Designing a minibinder against a Bacillota serine acetyltransferase

A tyrosine, offering both an aromatic face and a hydroxyl, sits midway along a helix of this Bacillota serine acetyltransferase. A phenylalanine and an isoleucine lie to one side of it, and an arginine and a lysine lie farther along the other. The binder is an 87-residue helical protein. All structures here are computed, and each effect on binding is a judgment from a modelled interface rather than a measurement.

Target sequence: MENTRKIYFKSKKKFLKYALLKEHEWYLYCFQKKLRAEENASNIFSKFIYRLSKNRLGSKLGIYIPAGVFDEGLHIWHYGNIVVNAESRVGKNCMLHGDNCIGNNGKTEGCPIIGDNVDVGTGAKVLGPIRIANGVKIGAGAVVVKNCLTENATIVGIPGKEIRRK

Starting binder: SEAFEKLLDFLSEFLMAAEKSPDGKEISEKAMAWVIVTVIGGFDEKKAKKLEKEIAKLVKKINPKFAKEMKKLRKDLREFVKEMRKN

Predicted structure:
Amino acid sequence: MENTRKIYFKSKKKFLKYALLKEHEWYLYCFQKKLRAEENASNIFSKFIYRLSKNRLGSKLGIYIPAGVFDEGLHIWHYGNIVVNAESRVGKNCMLHGDNCIGNNGKTEGCPIIGDNVDVGTGAKVLGPIRIANGVKIGAGAVVVKNCLTENATIVGIPGKEIRRK
Amino acid sequence: SEAFEKLLDFLSEFLMAAEKSPDGKEISEKAMAWVIVTVIGGFDEKKAKKLEKEIAKLVKKINPKFAKEMKKLRKDLREFVKEMRKN
Repeated sequence: MENTRKIYFKSKKKFLKYALLKEHEWYLYCFQKKLRAEENASNIFSKFIYRLSKNRLGSKLGIYIPAGVFDEGLHIWHYGNIVVNAESRVGKNCMLHGDNCIGNNGKTEGCPIIGDNVDVGTGAKVLGPIRIANGVKIGAGAVVVKNCLTENATIVGIPGKEIRRK
Repeated sequence: SEAFEKLLDFLSEFLMAAEKSPDGKEISEKAMAWVIVTVIGGFDEKKAKKLEKEIAKLVKKINPKFAKEMKKLRKDLREFVKEMRKN
């Protein structure tokens, strides 16, 4: 089970400070707490209430993340223009840096299946029925529309292409 | 509205804390029954008011401040559902 507070705050002292000051990380923590509450709800009524509360905060932050897409350890670094399709699946410890789209490509059916420990740079999009291996780093602004099956690879550009460091 | 959004936030936080207790689970069950008799069923106001009293009693046991806020909104929720059912 995820410890959302530890993802967003290194210490209890920082948690209390950011809760008081209503800092950026406080709102991200609140959003993810509601997301996980929706996923783990014990009954339909509670689930519906958590969904509504999550979606209303999300609309203010520019975040649309359905329950059941992200495995444990999601870390959202910045809110703003994050849109995820419910049919997408993303593994553990994903990092989203903001201005991201994970969903269909508008032409073919299906949404991305993304592995563990993937870092989605600011402005990056992952689109269509594609697979992304574990540990892949997606560079800022990249538009990924093809499979990347090489673990720990780096993808950059439009269209996104795996790079080799030599 | 802003008042509705604050109610949702309060209810969400309350349920997250309360669901770990038997009283909180009972609140959720009775809230679902309320939805059945007002939204899904034929709008049984008598049963709805009874369930609201039972919920309020349980909420007051856990969080008296929140119970007071809910009391102010109970009638508004019933009337919202009644208006919604007209179309």

The starting binder has no reliable placement on the target. It is the first baseline, meaning the best design so far, on which each new design is built and against which it is compared. Edits are always to the binder.

1. Ser12 to Val, Met16 to Tyr and Lys25 to Gln together rank far better. The binder now takes up a defined position. On helix 1, Val12 and Tyr16 both rest against the target's Tyr50, and Tyr16 also reaches target Lys33 and Ala37. On helix 2, Gln25 hydrogen-bonds to target Ser42. A branched hydrocarbon and a ring plausibly make good neighbors for a tyrosine, though no edit can be credited alone. All three enter the baseline.

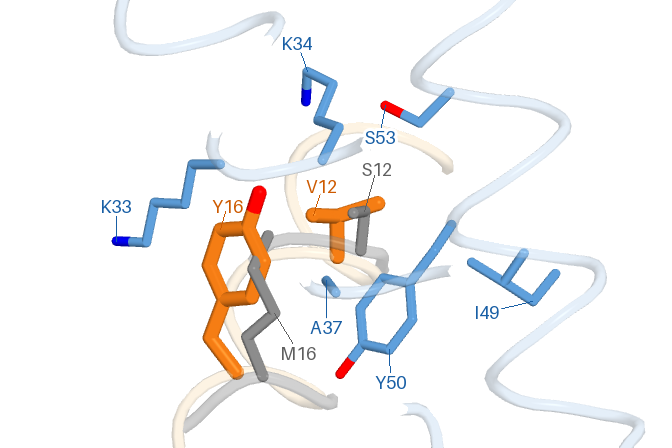
Met16 to Tyr and Ser12 to Val near target Lys33, Ala37 and Tyr50, with old side chains gray, new ones orange and target residues blue. Throughout, dashed lines are the polar contacts of just the one model drawn; the description keeps to bonds found in a majority of the models.

2. With Phe4 to Gln and Tyr16 to Trp, the predicted effect is strongly negative, and the placement becomes uncertain. Phe4 had lain against target Arg56, and glutamine has no ring to offer there. Tryptophan may be too bulky for the space Tyr16 fills among target Lys33, Ala37 and Tyr50. Either edit could be responsible.

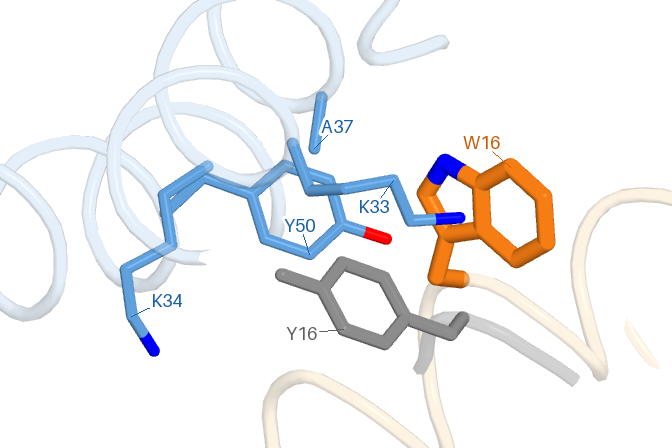
Tyr16 to Trp beside target Lys33, Lys34, Ala37 and Tyr50.

3. Glu19 to Lys and Lys20 to Glu give a far poorer predicted binder, with no settled position. In the baseline, Glu19 hydrogen-bonds to target Ser42 and Tyr50, and Lys20 to the backbone of target Asn40. Swapping the charges exchanges hydrogen-bond acceptor and donor at both positions, which probably suits neither.

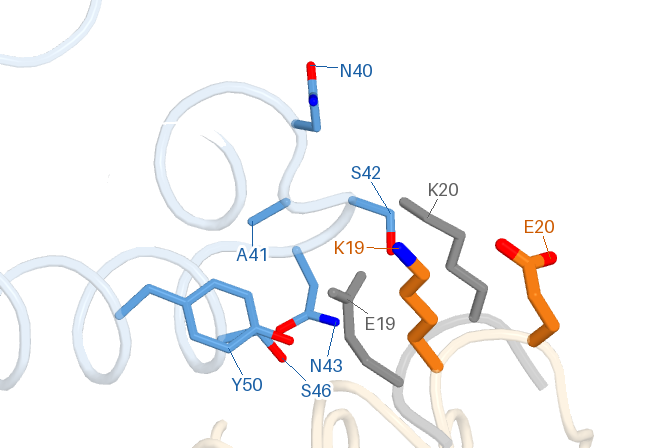
Glu19 to Lys and Lys20 to Glu near target Asn40, Ser42 and Tyr50.

4. Leu15 to Arg, Lys20 to Gln and Met32 to Ser rank far worse, and the binder cannot be placed reliably. Leu15 had nestled among target Ser46, Ile49 and Tyr50, a largely nonpolar spot that seems ill suited to a charge. Serine is also too short to replace Met32 against target Phe45, and the Lys20 amine is gone.

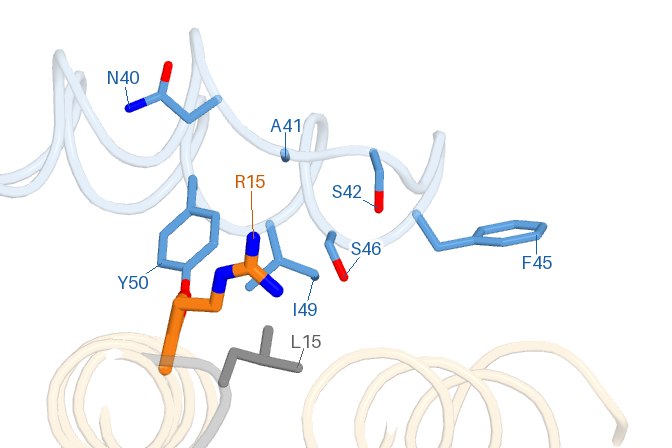
Leu15 to Arg among target Phe45, Ser46, Ile49 and Tyr50.

5. Lys20 to Arg is predicted to impair binding greatly. The hydrogen bond to the backbone of target Asn40 disappears, arginine finds no lasting partner, and binder Tyr16 loses touch with target Ala37. Since the charge is unchanged, the shape of lysine's compact tip may be what matters in this baseline.

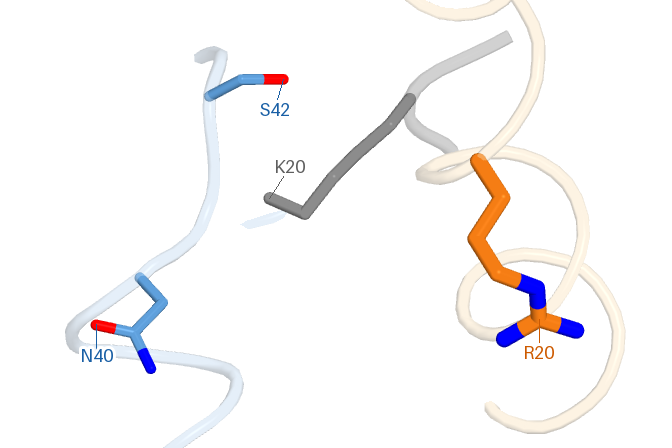
Lys20 to Arg near target Asn40 and Ser42.

6. For Lys20 to Asn with Ser28 to Met, the predicted effect is strongly negative, leaving no clear binding position. Asparagine is probably too short to reach the backbone of target Asn40. Ser28 had hydrogen-bonded to target Asn43 while touching target Phe45, and methionine replaces that hydroxyl with nonpolar bulk.

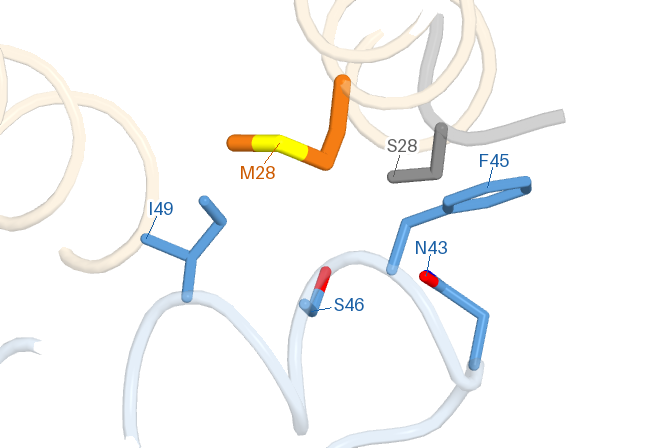
Ser28 to Met near target Asn43, Phe45 and Ser46.

7. Glu5 to Ala and Gln25 to Ile are predicted to bind far worse, with the placement in doubt. Glu5 had formed salt bridges with target Arg56 and Lys60, and Gln25 a hydrogen bond with target Ser42. Neither replacement can make such polar links, and their separate costs are unknown.

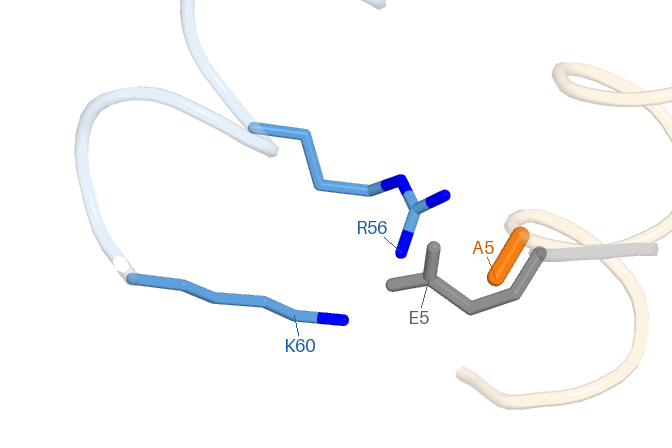
Glu5 to Ala opposite target Arg56 and Lys60.

8. The design with Leu15 to His, Glu19 to Met and Ala31 to Ile ranks far worse and has no dependable placement. Histidine puts a polar ring where leucine met target Ile49 and Tyr50. Methionine gives up the hydrogen bonds of Glu19, and isoleucine adds bulk where Ala31 already touched target Phe45. Any of these could contribute.

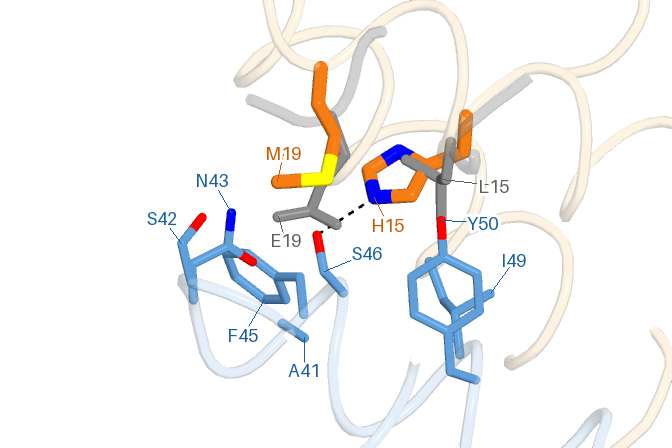
Leu15 to His and Glu19 to Met near target Ser42, Ser46, Ile49 and Tyr50.

9. Ser28 to Ala alone makes a far poorer predicted binder, whose position is no longer well defined. The edit removes only the hydroxyl that bonded to target Asn43, suggesting that this baseline relies on that bond to hold helix 2 beside target Phe45.

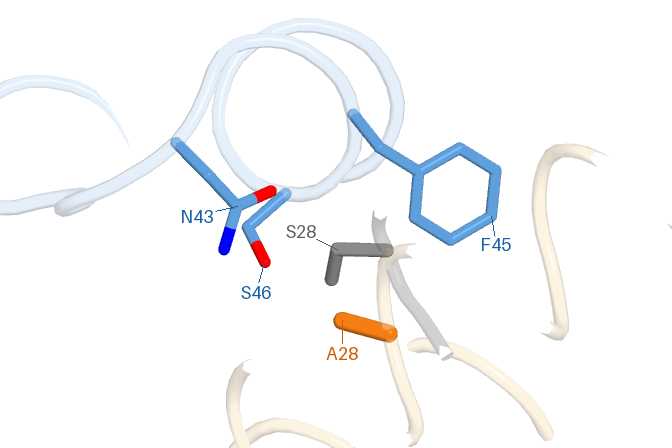
Ser28 to Ala beside target Asn43, Phe45 and Ser46.

10. Phe14 to Leu is predicted to improve binding greatly. Neither side chain makes lasting contact with the target, so the effect appears indirect: the smaller residue may let the binder's helices settle differently. Binder Leu8 now meets target Ile49, and binder Leu15 and Val35 meet target Phe45. Meanwhile Tyr16 leaves target Ala37, and Glu19 gives up target Ser42 but keeps Tyr50. Leu14 joins the baseline.

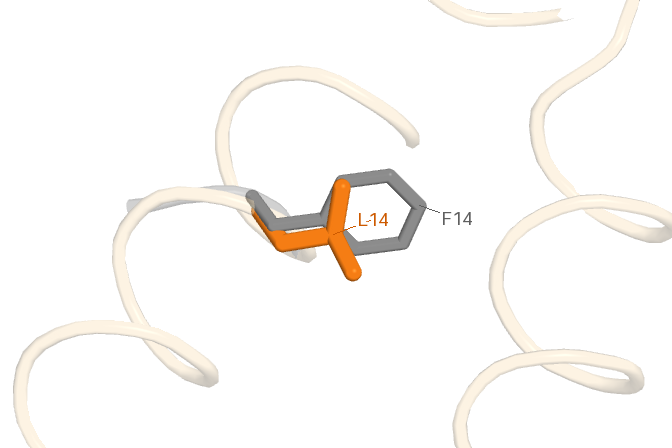
Phe14 to Leu, with no target residue close enough to be drawn.

11. Val12 to Ala and Tyr16 to Lys rank far worse, and the binder loses its defined position. Both original side chains lay against target Tyr50, so the pair strips away much of its nonpolar cover. Lys16 would also bring a positive charge close to target Lys33.

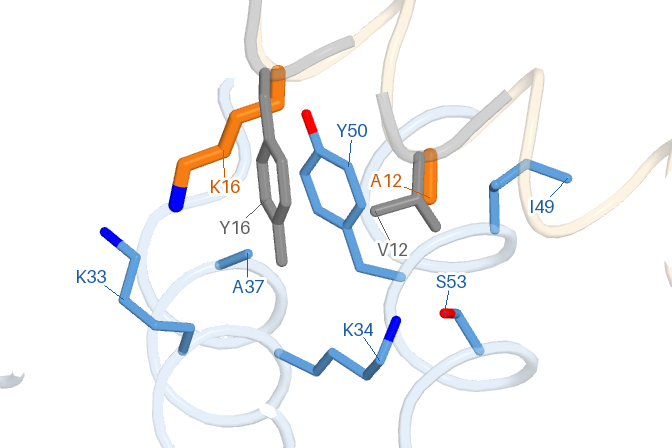
Tyr16 to Lys and Val12 to Ala near target Lys33, Ala37 and Tyr50.

12. Glu5 to Gln with Leu8 to Glu leaves predicted binding about the same. Gln5 still touches target Arg56 but loses the salt bridge, while Glu8 and binder Asp9 each form one with that arginine. Glu8 also bonds to the backbone of target Ser53, though it lacks leucine's contact with target Ile49. Gains and losses seem to cancel, and the baseline stays.

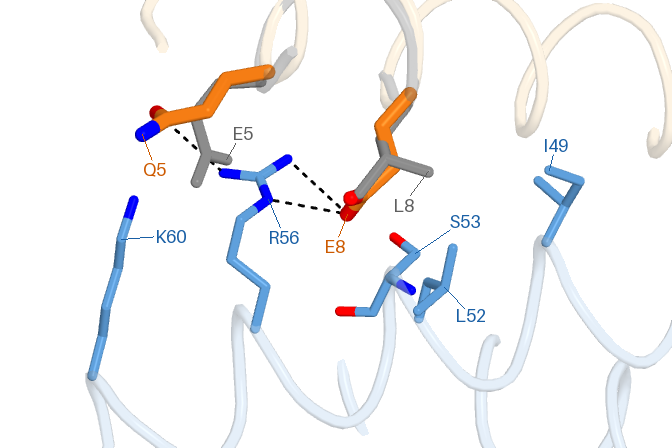
Leu8 to Glu and Glu5 to Gln near target Ile49, Ser53, Arg56 and Lys60.

13. With Phe4 to Tyr, Tyr16 to His and Ala31 to Ile, the design is predicted to bind far worse. Tyr4 loses phenylalanine's contact with target Arg56. His16 stays on target Tyr50 and adds a hydrogen bond, but no longer reaches target Lys33. Ile31 engages target Phe45 more than alanine did, yet binder Val35 loses that ring. Binder Leu8 also leaves target Ile49, and Leu15 loses its backbone bond to target Tyr50, so the local gains may come at the expense of the overall fit.

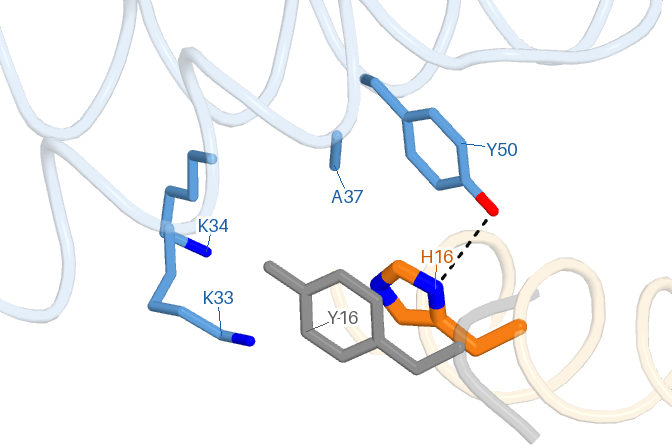
Tyr16 to His beside target Lys33, Ala37 and Tyr50.

14. Ser28 to Ala with Phe80 to Trp ranks better. Unlike in design 9, Ser28 now only grazes target Asn43, Phe45 and Ser46, as does alanine, so there is apparently no hydrogen bond left to lose. Position 80, on helix 4, stays off the target with either ring. Binder Ala31 settles against target Phe45 while Leu8 leaves target Ile49. The contacts do not show which edit helps, and both are carried forward.

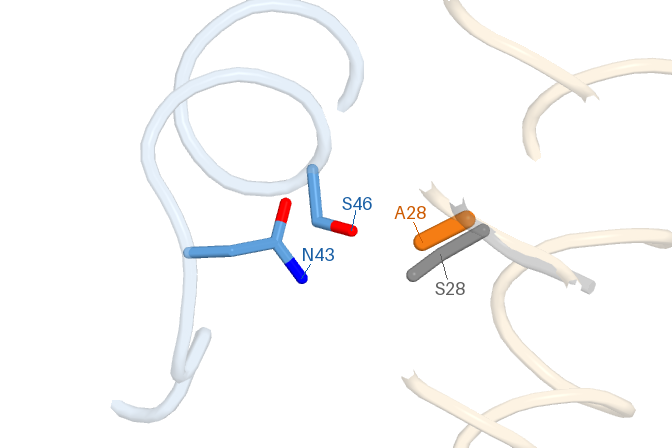
Ser28 to Ala near target Asn43 and Ser46.

15. Leu15 to Met and Glu19 to Met have a strongly negative predicted effect. Met15 keeps all of leucine's partners. Met19 lies against target Ala37 and Tyr50 but cannot accept the tyrosine's hydrogen bond as glutamate did. Binder Val12 also loses target Tyr50, although Leu8 regains target Ile49. The weakened hold on the tyrosine is the likeliest cause.

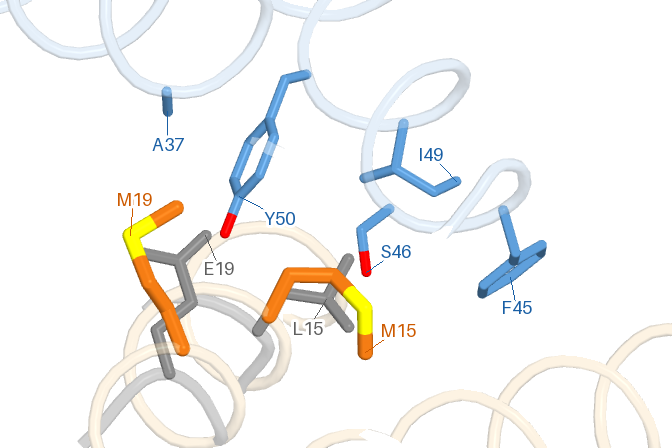
Leu15 to Met and Glu19 to Met near target Ala37, Phe45, Ile49 and Tyr50.

16. Leu58 to Ser is predicted to impair binding. This helix 3 position makes no lasting target contact before or after, so the interface offers no explanation. A small polar residue may leave the binder's own fold less well supported.

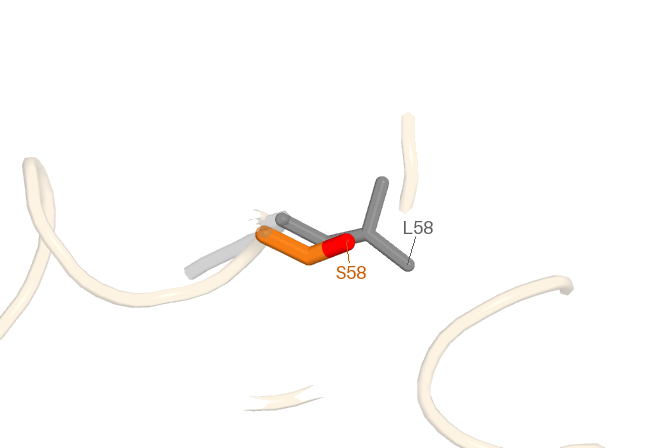
Leu58 to Ser, with no target residue within drawing range.

17. Glu5 to Gln, Leu15 to Asn and Met32 to Gln rank far worse. Gln5 trades salt bridges with target Arg56 and Lys60 for a hydrogen bond to the arginine. Asn15 bonds to target Ser46 but loses target Phe45, Ile49 and the backbone bond to Tyr50. Gln32 still touches target Phe45, while binder Ala31 leaves it and Leu8 gains target Ile49 and Arg56. The new polar bonds seem a poor exchange for the lost packing and charge pairing.

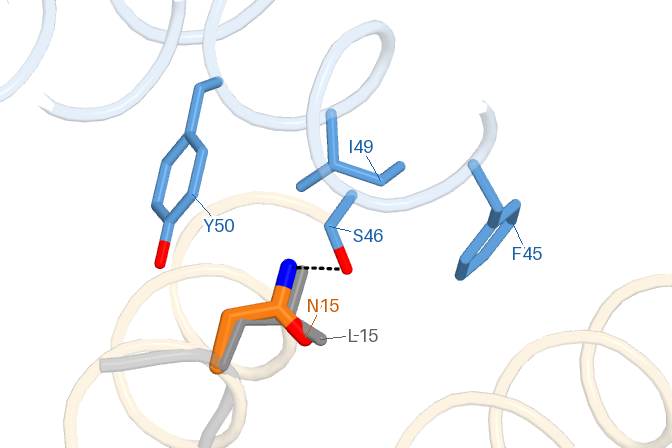
Leu15 to Asn among target Phe45, Ser46, Ile49 and Tyr50.

Design 14 is the best overall. It carries Val12, Leu14, Tyr16, Gln25, Ala28 and Trp80, ranks far better than the start, and has a confidently predicted interface.

Final binder: SEAFEKLLDFLVELLYAAEKSPDGQEIAEKAMAWVIVTVIGGFDEKKAKKLEKEIAKLVKKINPKFAKEMKKLRKDLREWVKEMRKN

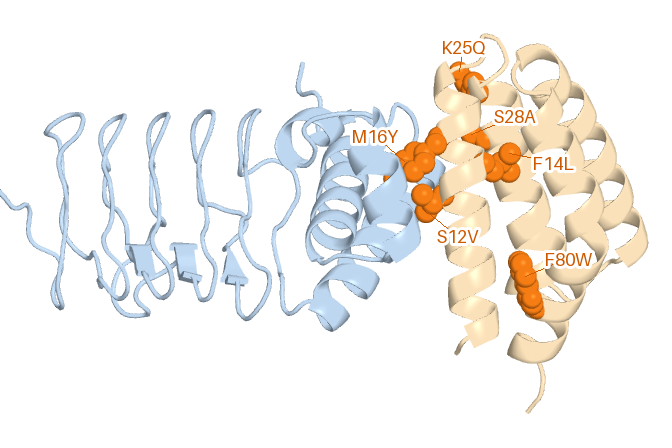
The final complex, with the target pale blue, the binder pale orange and the side chains that differ from the start as orange spheres.

The predictions favor a binder that surrounds target Tyr50 from helix 1: valine at 12, leucine at 15, tyrosine at 16 and a hydrogen-bonding glutamate at 19. Leu15 also links to the target's nonpolar Phe45 and Ile49, with binder Leu11 on the isoleucine and Ala31, Met32 and Val35 on the phenylalanine. Toward target Leu52, Arg56 and Lys60, they favor phenylalanine at binder position 4 and a nearby acid, supplied by Glu5, though acids at 8 and 9 appear able to stand in.

The predictions disfavor designs with polar residues at 15, no acid at 19, or replacements for Tyr16, although these edits always came with others. Binder Lys20 is safest kept, since even arginine ranks far worse in an earlier baseline. Position 28 should stay small, and seems to need its hydroxyl only while it bonds to target Asn43. Away from the interface, the predictions favor leucine over phenylalanine at 14 and over serine at 58.